Researcher: The site on FliS, a flagellar secretion chaperone from Gammaproteobacteria, mixes greasy helical surface with polar and charged side chains. How does a minibinder cover the first without stranding the second?

Target sequence: MSQFISSGRSNRYSTMQVANMYNYDALNEYQQIDIQSKVSNSTPHSLVSMLLQGVLDKLAKASGAIQRKDIAERGQAISESIRIIDNLRASLDLVSGGTIATGLASLYDYMERRLVEANAQSNEQIVEEVVTLINEIKSAWDTISTKQPQ

Starting binder: MKEEVKEEIKKIFEKAREKLLEKLKDNPKYRGKVNYIFDKLIKELEEFKDDSDLEEFNFFLLARVLYRIGKHLKGPELERVIDYIYENFQ

Predicted structure:
Amino acid sequence: MSQFISSGRSNRYSTMQVANMYNYDALNEYQQIDIQSKVSNSTPHSLVSMLLQGVLDKLAKASGAIQRKDIAERGQAISESIRIIDNLRASLDLVSGGTIATGLASLYDYMERRLVEANAQSNEQIVEEVVTLINEIKSAWDTISTKQPQ
Amino acid sequence: MKEEVKEEIKKIFEKAREKLLEKLKDNPKYRGKVNYIFDKLIKELEEFKDDSDLEEFNFFLLARVLYRIGKHLKGPELERVIDYIYENFQ
């Protein structure tokens, strides 16, 4: 139930403005069981940053599993990363329309499909491709939350 | 959005366009697709009238990520990404 969204992201950006881009209800439902103590003390910015880091952590586990030929761990780690990415994508669809939102959503969709392929082929290079994309998104996100001027 | 910020974002989009065009120069159909994508992004940027910090962030984020895609992805990977974005912009 909590994972289902009736359907549908100073001069610094405020925590509330960024939260509206990324639907906090969808993100919180995904994280609710595993991060309760973290969420109770987290800002909306830190929650999204933790989700992006969670993707990176799961993909690092997937890479290690591929190297060890551990099919079960590979599948679990990749599946978990896809679920996080899908929640991030769904949050964008709820915040705004237009070409920019479509472009960002397209990148998340691309990454999910590449990760399905990485799992099917046990292909660490595809995992590394997605890690690169997530790092760029997280770097830009973290810059806004800590140092964005006007 | 201030004009200074629009110009900064436009410069990043143009750098991303140049990188992608160079990386995909051996397959001429991608020149049209890349230019279509960036023309549409820059048009939306230029026509943006609101003073929304969130949308300003979205423009910076996408511009930076597209530039990094051009730097780090191989040609076949870039073709797949460009095809996917292009289809969704249709």
């Amino acid at each position: 139930m909590s994972q289902f969204i009736s359907s549908g992201r100073s001069n610094r950006y405020s925590t509330m403005q960024v939260a509206n881009m990324y639907n906090y209800d969808a993100l919180n439902e995904y994280q609710q069981i595993d991060i309760q103590s973290k969420v109770s003390n987290s800002t909306p910015h830190s929650l999204v940053s933790m989700l992006l880091q969670g993707v990176l952590d799961k993909l690092a586990k997937a890479s290690g599993a591929i190297q060890r030929k551990d099919i079960a761990e590979r599948g679990q780690a990749i599946s978990e990363s896809i679920r996080i990415i899908d929640n991030l994508r769904a949050s964008l669809d709820l915040v705004s329309g237009g070409t920019i939102a479509t472009g960002l959503a397209s990148l998340y969709d691309y990454m999910e499909r590449r990760l399905v392929e990485a799992n099917a082929q046990s292909n660490e290079q595809i995992v590394e491709e997605v890690v690169t994309l997530i790092n760029e998104i997280k770097s830009a996100w973290d810059t806004i939350s800590t140092k964005q001027p006007q | 959005m201030k004009e200074e910020v629009k110009e900064e974002i436009k410069k990043i989009f143009e750098k991303a366009r140049e990188k992608l065009l160079e990386k995909l120069k051996d397959n001429p159909k991608y020149r049209g697709k890349v230019n279509y994508i960036f023309d549409k992004l820059i048009k939306e940027l230029e026509e943006f009238k609101d003073d929304s910090d969130l949308e300003e962030f979205n423009f910076f984020l996408l511009a930076r990520v597209l530039y990094r895609i051009g730097k780090h992805l191989k040609g076949p990977e870039l073709e797949r990404v460009i095809d996917y974005i292009y289809e969704n912009f249709q």

Modeller: Mainly through its third and fourth helices. All structures and effects on binding here are computed, not measured. Each step mutates the template, the best binder so far.

Researcher: What about p.Asp53Glu/p.Leu62Ala? In helix 3, Asp53 grazes target Tyr13 and Gln17, while Leu62 rests on target Ile100, Gly103 and Leu104.

Modeller: The variant is predicted to bind worse. Glu53 finds no steady partner and Ala62 misses target Gly103. The smaller side chain may leave a gap, though the mutations aren't separated.

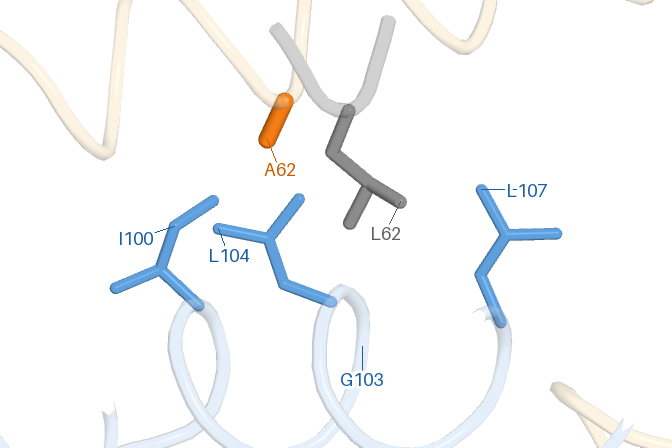
Binder p.Leu62Ala near target Ile100, Gly103 and Leu104, with the old side chain gray, the new orange and target residues blue. Only one of the repeated predictions is pictured each time, with dashes for its possible hydrogen bonds; the text counts only contacts that most of the models share.

Researcher: And p.Glu44Val/p.Glu77Lys/p.Ile85Asn? Glu44, in helix 2, hydrogen-bonds to target Thr99. In helix 4, Glu77 sits by target Glu129 and Ile85 brushes target Ser106 and Leu107.

Modeller: The modelled interaction gets much weaker, and the binder shifts. Lys77 removes a like-charge pairing and Asn85 bonds to target Ser106, but Val44 cannot hydrogen-bond through its side chain, which may cost more.

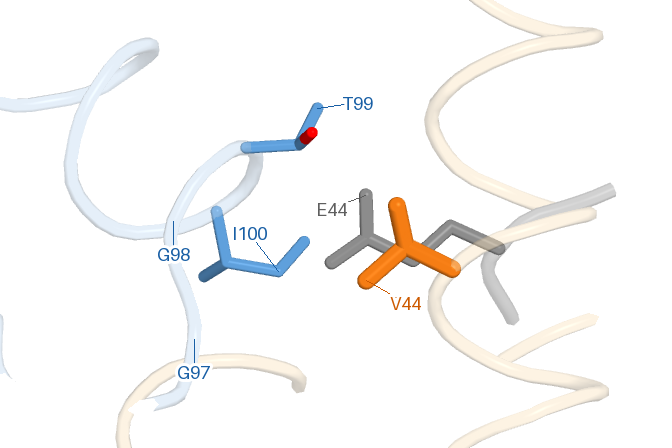
Binder p.Glu44Val beside target Gly98, Thr99 and Ile100.

Researcher: Arg68, in helix 3, forms a salt bridge with target Glu136. What does p.Arg68Glu do?

Modeller: It is disfavored by the calculation. The pose moves, and Glu68 faces the target's carboxylate, probably turning attraction into repulsion.

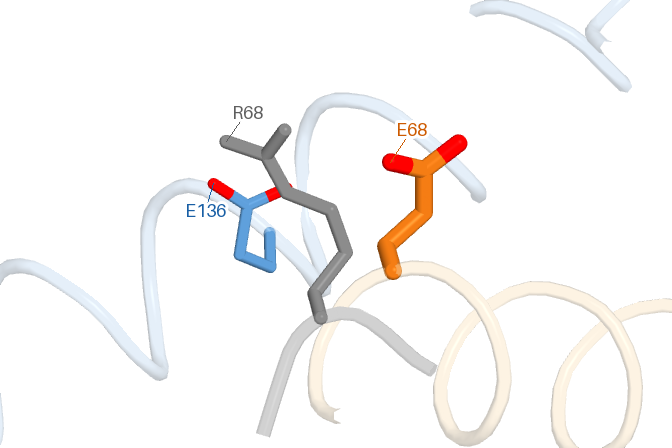
Binder p.Arg68Glu beside target Glu136.

Researcher: Consider p.Asn58Tyr/p.Leu73Phe. Asn58, in helix 3, touches target Ile100 and Leu104; Leu73, in a loop, touches target Glu129.

Modeller: This is expected to be a stronger binder and becomes the template. In a shifted pose, Tyr58 meets target Leu92, Val95, Leu104 and Trp141, and Phe73 covers target Thr132 and Leu133. Either ring could help by burying nonpolar surface.

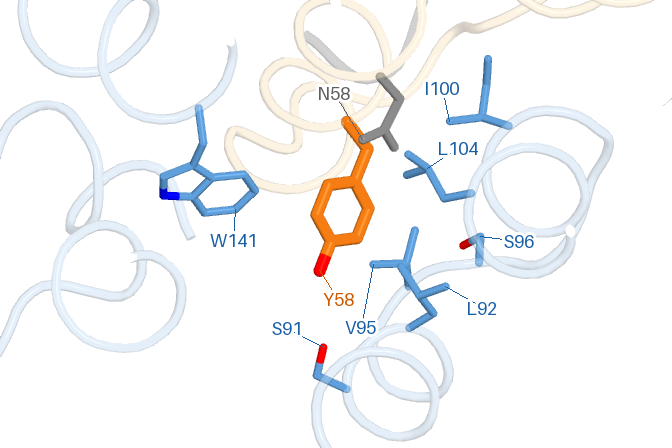
Binder p.Asn58Tyr among target Leu92, Val95, Leu104 and Trp141.

Researcher: What of p.Leu54Phe/p.Phe59Leu in helix 3? Leu54 now lies against target Leu94, and Phe59 against target Ile100.

Modeller: The pair is predicted to bind worse. Both contacts survive and Phe54 adds target Leu27, so the contacts don't explain it.

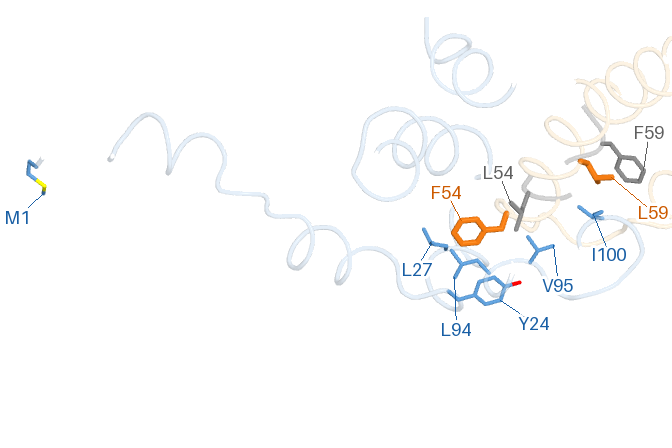
Binder p.Leu54Phe/p.Phe59Leu near target Leu27, Leu94 and Ile100.

Researcher: Take p.Glu55Leu/p.Tyr58Trp/p.Ile69Met, also in helix 3. Glu55 hydrogen-bonds to target Ser96, Tyr58 occupies its hydrophobic patch, and Ile69 touches target Leu107 and Leu133.

Modeller: A much weaker binder is expected. Leu55 loses the hydrogen bonds, Met69 loses target Leu107, and Trp58 trades target Val95 and Trp141 for Met21 and Ile100. The pose shifts, perhaps to accommodate the larger ring.

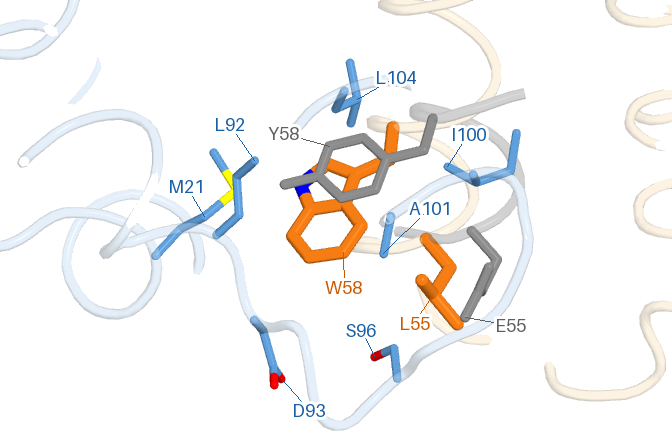
Binder p.Glu55Leu/p.Tyr58Trp near target Leu92, Ser96, Ile100 and Leu104.

Researcher: And p.Glu55Lys alone, at that contact with target Ser96?

Modeller: The modelled interaction is about unchanged, and the template keeps Glu55. Lys55 leans on target Val95 instead, suggesting those hydrogen bonds are dispensable.

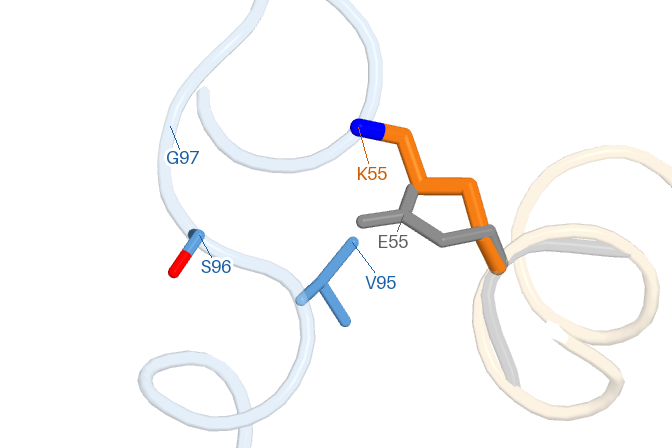
Binder p.Glu55Lys near target Val95 and Ser96, with the old binder overlaid on the new pose.

Researcher: Tyr84, in helix 4, lies across target Ser106, Asp109 and Tyr110 and hydrogen-bonds to target Arg113. What about p.Tyr84Ser?

Modeller: It is favored by the calculation and joins the template. Ser84 retains target Tyr110 and the Arg113 bond, adding a hydrogen bond to the backbone of target Ser106. A compact hydroxyl seems to suit this polar spot better than a ring.

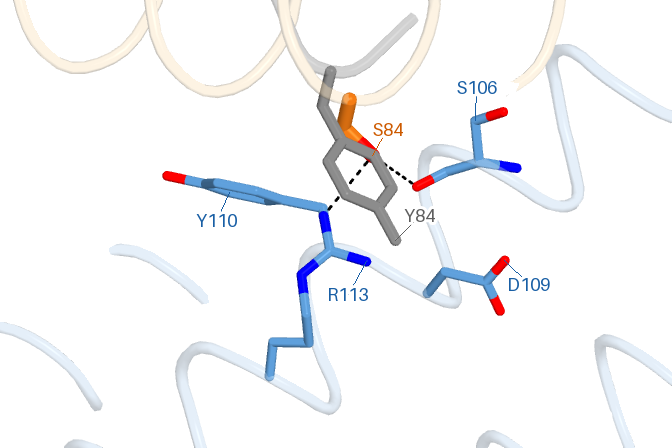
Binder p.Tyr84Ser near target Ser106, Asp109, Tyr110 and Arg113.

Researcher: How about p.Phe57Ile/p.Phe89Arg? Phe57, in helix 3, touches target Trp141, Ile144 and Ser145. Phe89, in helix 4, covers target Thr99, Thr102 and Gly103.

Modeller: This is predicted to bind far worse. Ile57 keeps target Trp141 and Ile144, while Arg89 holds only target Thr99, with a hydrogen bond. Losing the flat ring over the glycine is a plausible, unisolated cause.

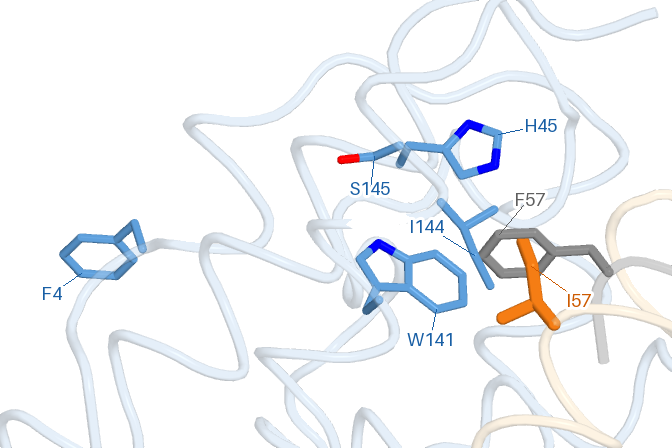
Binder p.Phe57Ile near target Trp141, Ile144 and Ser145.

Researcher: What does p.Leu62Met do, where leucine meets target Ile100, Gly103 and Leu104?

Modeller: The modelled interaction gets much weaker. Met62 keeps those partners, but binder Leu54 leaves target Leu94 and binder Glu55 loses its bonds to target Ser96. Leucine's branched shape may seat the helix better, though the local contacts don't show why.

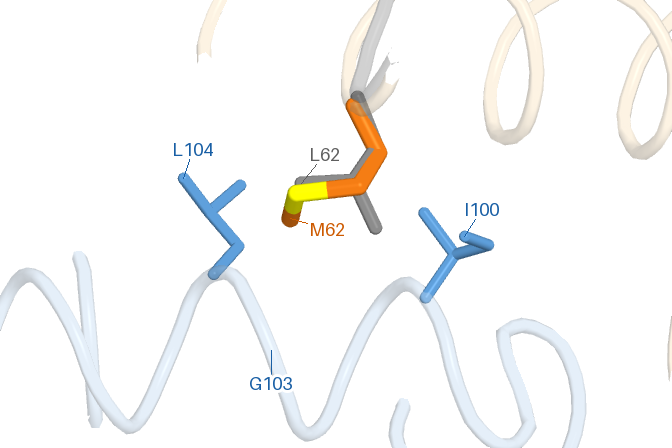
Binder p.Leu62Met near target Ile100, Gly103 and Leu104, with the old binder overlaid on the new pose.

Researcher: And p.Glu55Gln/p.Phe57Met/p.Arg68Tyr? The old residues engage target Ser96, the Trp141 patch and Glu136, respectively.

Modeller: The calculation has no real preference, so the template stays. Gln55 preserves the hydrogen bonds and Met57 adds target His45. Tyr68 gives up the salt bridge, but binder Arg64 takes it over, possibly compensating.

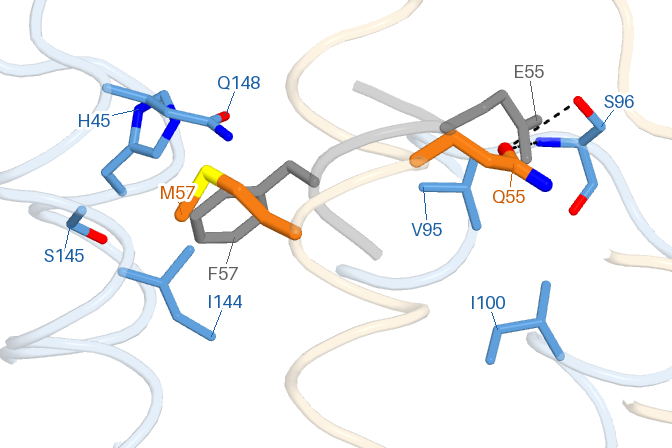
Binder p.Glu55Gln/p.Phe57Met near target His45, Ser96 and Ile144.

Researcher: Phe59 touches target Ile100. What about p.Phe59Ile?

Modeller: It is predicted to bind about equally and isn't kept. Ile59 makes the same contact, so a ring seems unnecessary there.

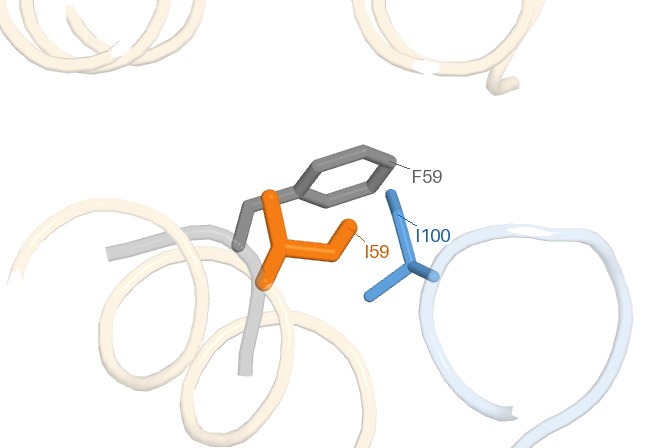
Binder p.Phe59Ile beside target Ile100.

Researcher: Consider p.Glu55Ile/p.Leu62Tyr/p.Ser84Gly. Glu55 bonds to target Ser96, Leu62 sits over target Gly103, and Ser84 bonds to target Ser106 and Arg113.

Modeller: It is strongly disfavored by the calculation. Ile55 and Gly84 lose their hydrogen bonds. Tyr62 reaches target Leu107 and bonds to the Gly103 backbone, but the pose shifts and binder Tyr58 leaves target Trp141, perhaps through crowding.

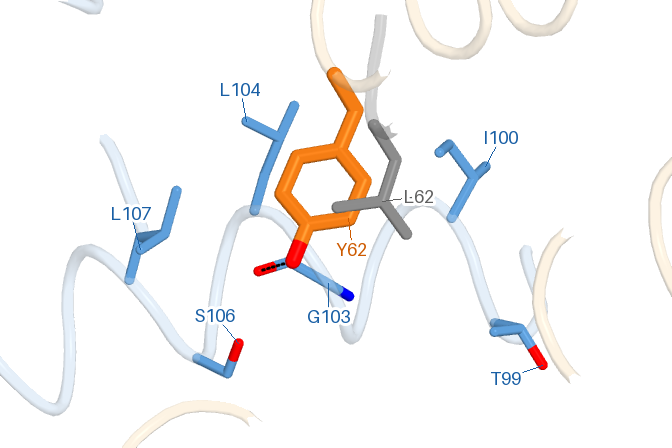
Binder p.Leu62Tyr near target Ile100, Gly103, Leu104 and Leu107.

Researcher: What of p.Leu41Arg/p.Leu61Tyr/p.Arg64Met? Leu41, in helix 2, touches target Thr99. In helix 3, Leu61 nestles among target Leu104, Ala140, Trp141 and Ile144, and Arg64 lies near target Ile144 and Lys147.

Modeller: A far weaker binder is expected. The complex can't be placed reliably, so new contacts are unknown. Tyrosine may be too large for leucine's niche, but any of the mutations could contribute.

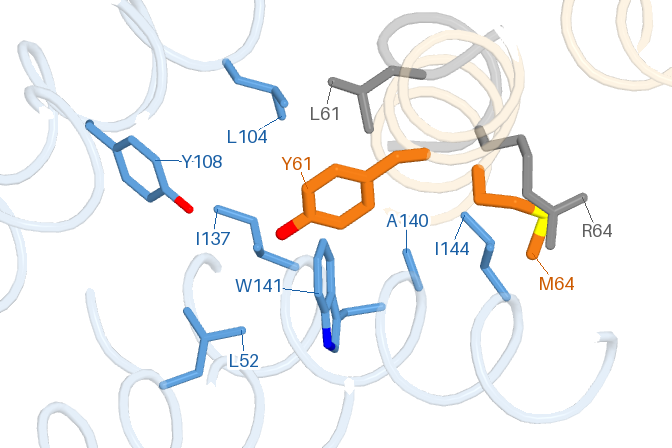
Binder p.Leu61Tyr/p.Arg64Met near target Leu104, Ala140, Trp141 and Ile144.

Researcher: And p.Leu61Ser/p.Asn88Lys? Leu61 fills that niche, while Asn88, in helix 4, hydrogen-bonds to target Ser106.

Modeller: The modelled interaction gets far weaker. Lys88 exchanges that bond for a salt bridge with target Asp109, while Ser61 only grazes target Ala140 and Trp141. Lost hydrophobic burial probably outweighs the new charge pair.

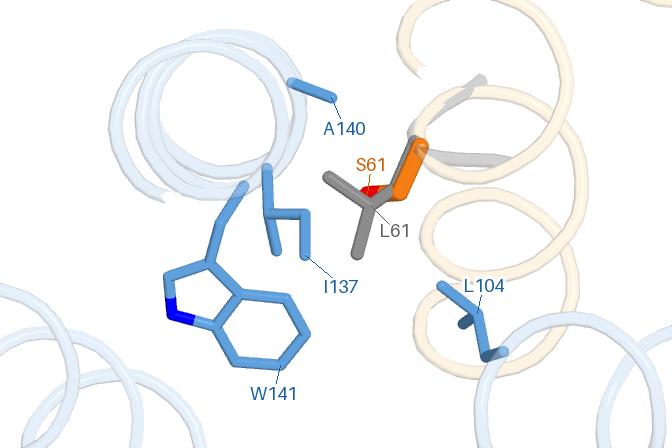
Binder p.Leu61Ser near target Leu104, Ala140 and Trp141, with the old binder overlaid on the new pose.

Researcher: Take p.Phe59Met/p.Arg80Ile/p.Ile85Thr. Phe59 touches target Ile100 and Ile85 touches target Ser106. Arg80, in helix 4, hydrogen-bonds to target Tyr110 and pairs with target Glu129.

Modeller: This is predicted to bind much worse, with no trustworthy arrangement of the chains. Isoleucine cannot reproduce Arg80's polar bonds, but that is only a candidate explanation.

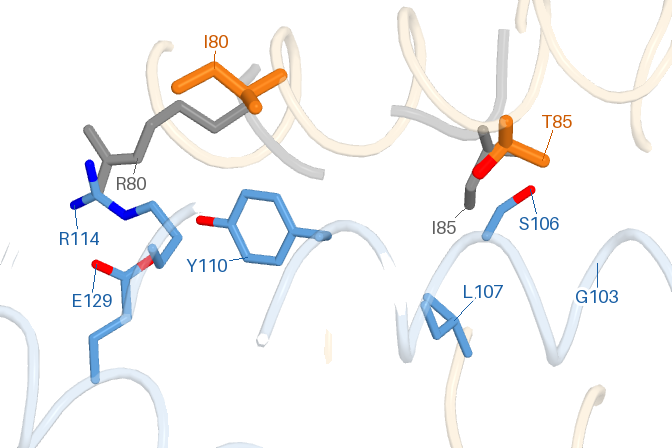
Binder p.Arg80Ile/p.Ile85Thr near target Ser106, Tyr110 and Glu129.

Researcher: How about p.Leu54Ile/p.Arg68His/p.Phe73Tyr? Leu54 touches target Leu94, Arg68 bonds to target Glu136 and Ser139, and Phe73 covers target Thr132 and Leu133.

Modeller: The calculation strongly disfavors it. Ile54 has no stable contact, Tyr73 swaps target Thr132 for Glu129, and His68 touches target Glu136 without either bond. No replacement salt bridge appears, which may matter.

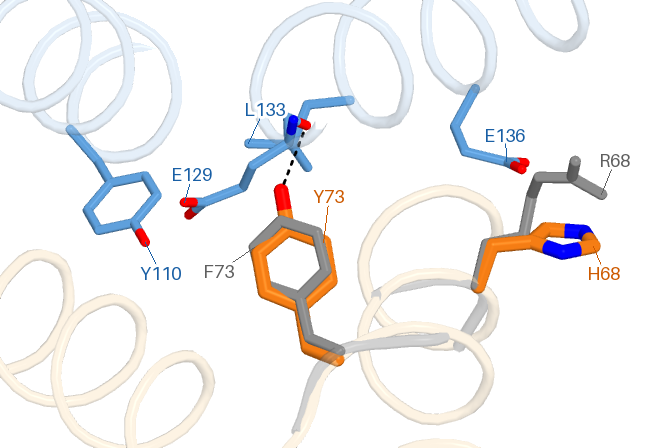
Binder p.Arg68His/p.Phe73Tyr near target Glu129, Leu133 and Glu136, with the old binder overlaid on the new pose.

Researcher: And p.Leu54Ile/p.Phe57Gln/p.Val81Ile? Leu54 touches target Leu94, Phe57 the target's Trp141 patch, and Val81, in helix 4, target Tyr110.

Modeller: This is expected to be a stronger binder and becomes the template. Ile54 makes only glancing contact, Gln57 retains target Trp141 and Ile144, and Ile81 adds target Leu133. That extra hydrophobic reach may help, though no mutation is isolated.

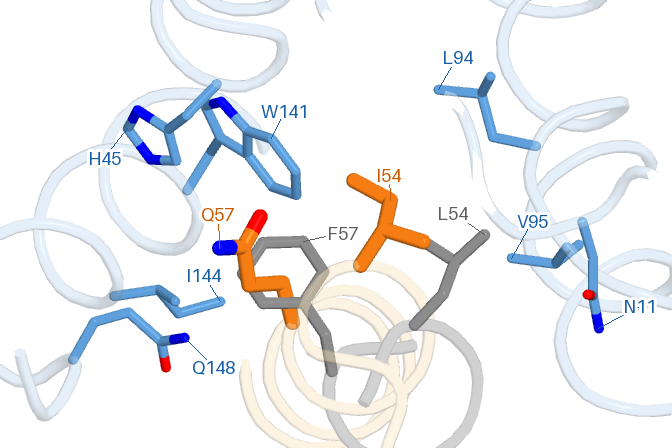
Binder p.Leu54Ile/p.Phe57Gln near target Leu94, Trp141 and Ile144.

Researcher: Phe60, in helix 3, rests on target Ile144. What does p.Phe60Tyr do?

Modeller: Predicted binding stays about level, so Phe60 remains. Tyr60 keeps the contact, and its hydroxyl apparently adds nothing.

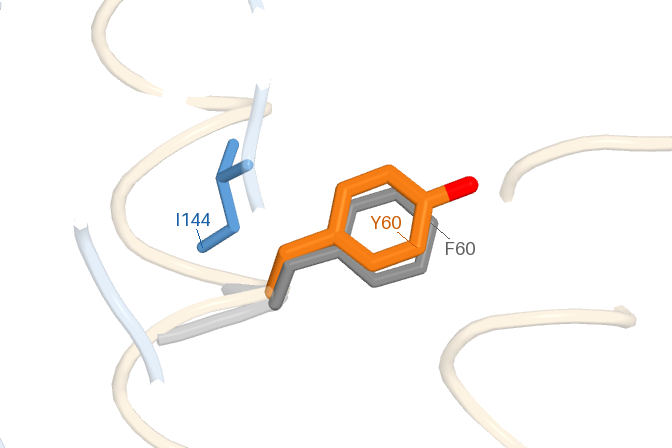
Binder p.Phe60Tyr beside target Ile144.

Researcher: Which design comes out best overall?

Modeller: The one carrying p.Leu54Ile/p.Phe57Gln/p.Asn58Tyr/p.Leu73Phe/p.Val81Ile/p.Tyr84Ser. It is predicted to bind far better than the start, with a confidently modelled interface.

Final binder: MKEEVKEEIKKIFEKAREKLLEKLKDNPKYRGKVNYIFDKLIKELEEFKDDSDIEEQYFFLLARVLYRIGKHFKGPELERIIDSIYENFQ

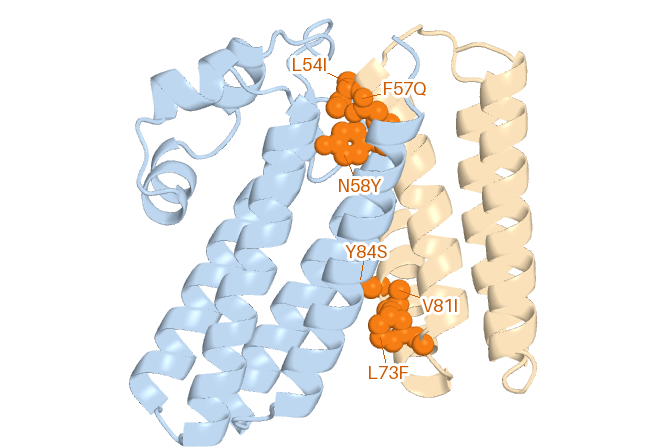
The whole final complex, with the target pale blue, the binder pale orange and side chains differing from the start as orange spheres.

Researcher: So what does this target want?

Modeller: The predictions favor a closely fitted hydrophobic center: binder Tyr58, Leu61 and Leu62 around target Leu104, with Phe89 over target Gly103 and Ile69, Phe73 and Ile81 around target Leu133. At the edges, they favor binder Glu44 bonding to target Thr99, small polar Ser84 beside target Ser106 and Arg113, and binder Arg68 and Arg80 opposite target Glu136 and Glu129. Binder positions 55, 57, 59 and 60 tolerate some substitutions.

Single mutations argue against methionine at binder position 62, an acid at 68 and tyrosine at 84. Less certainly, because the mutations come in groups, the predictions discourage shrinking or enlarging either central leucine, replacing Phe89 with a charged residue, or making Glu44 or Arg80 hydrophobic.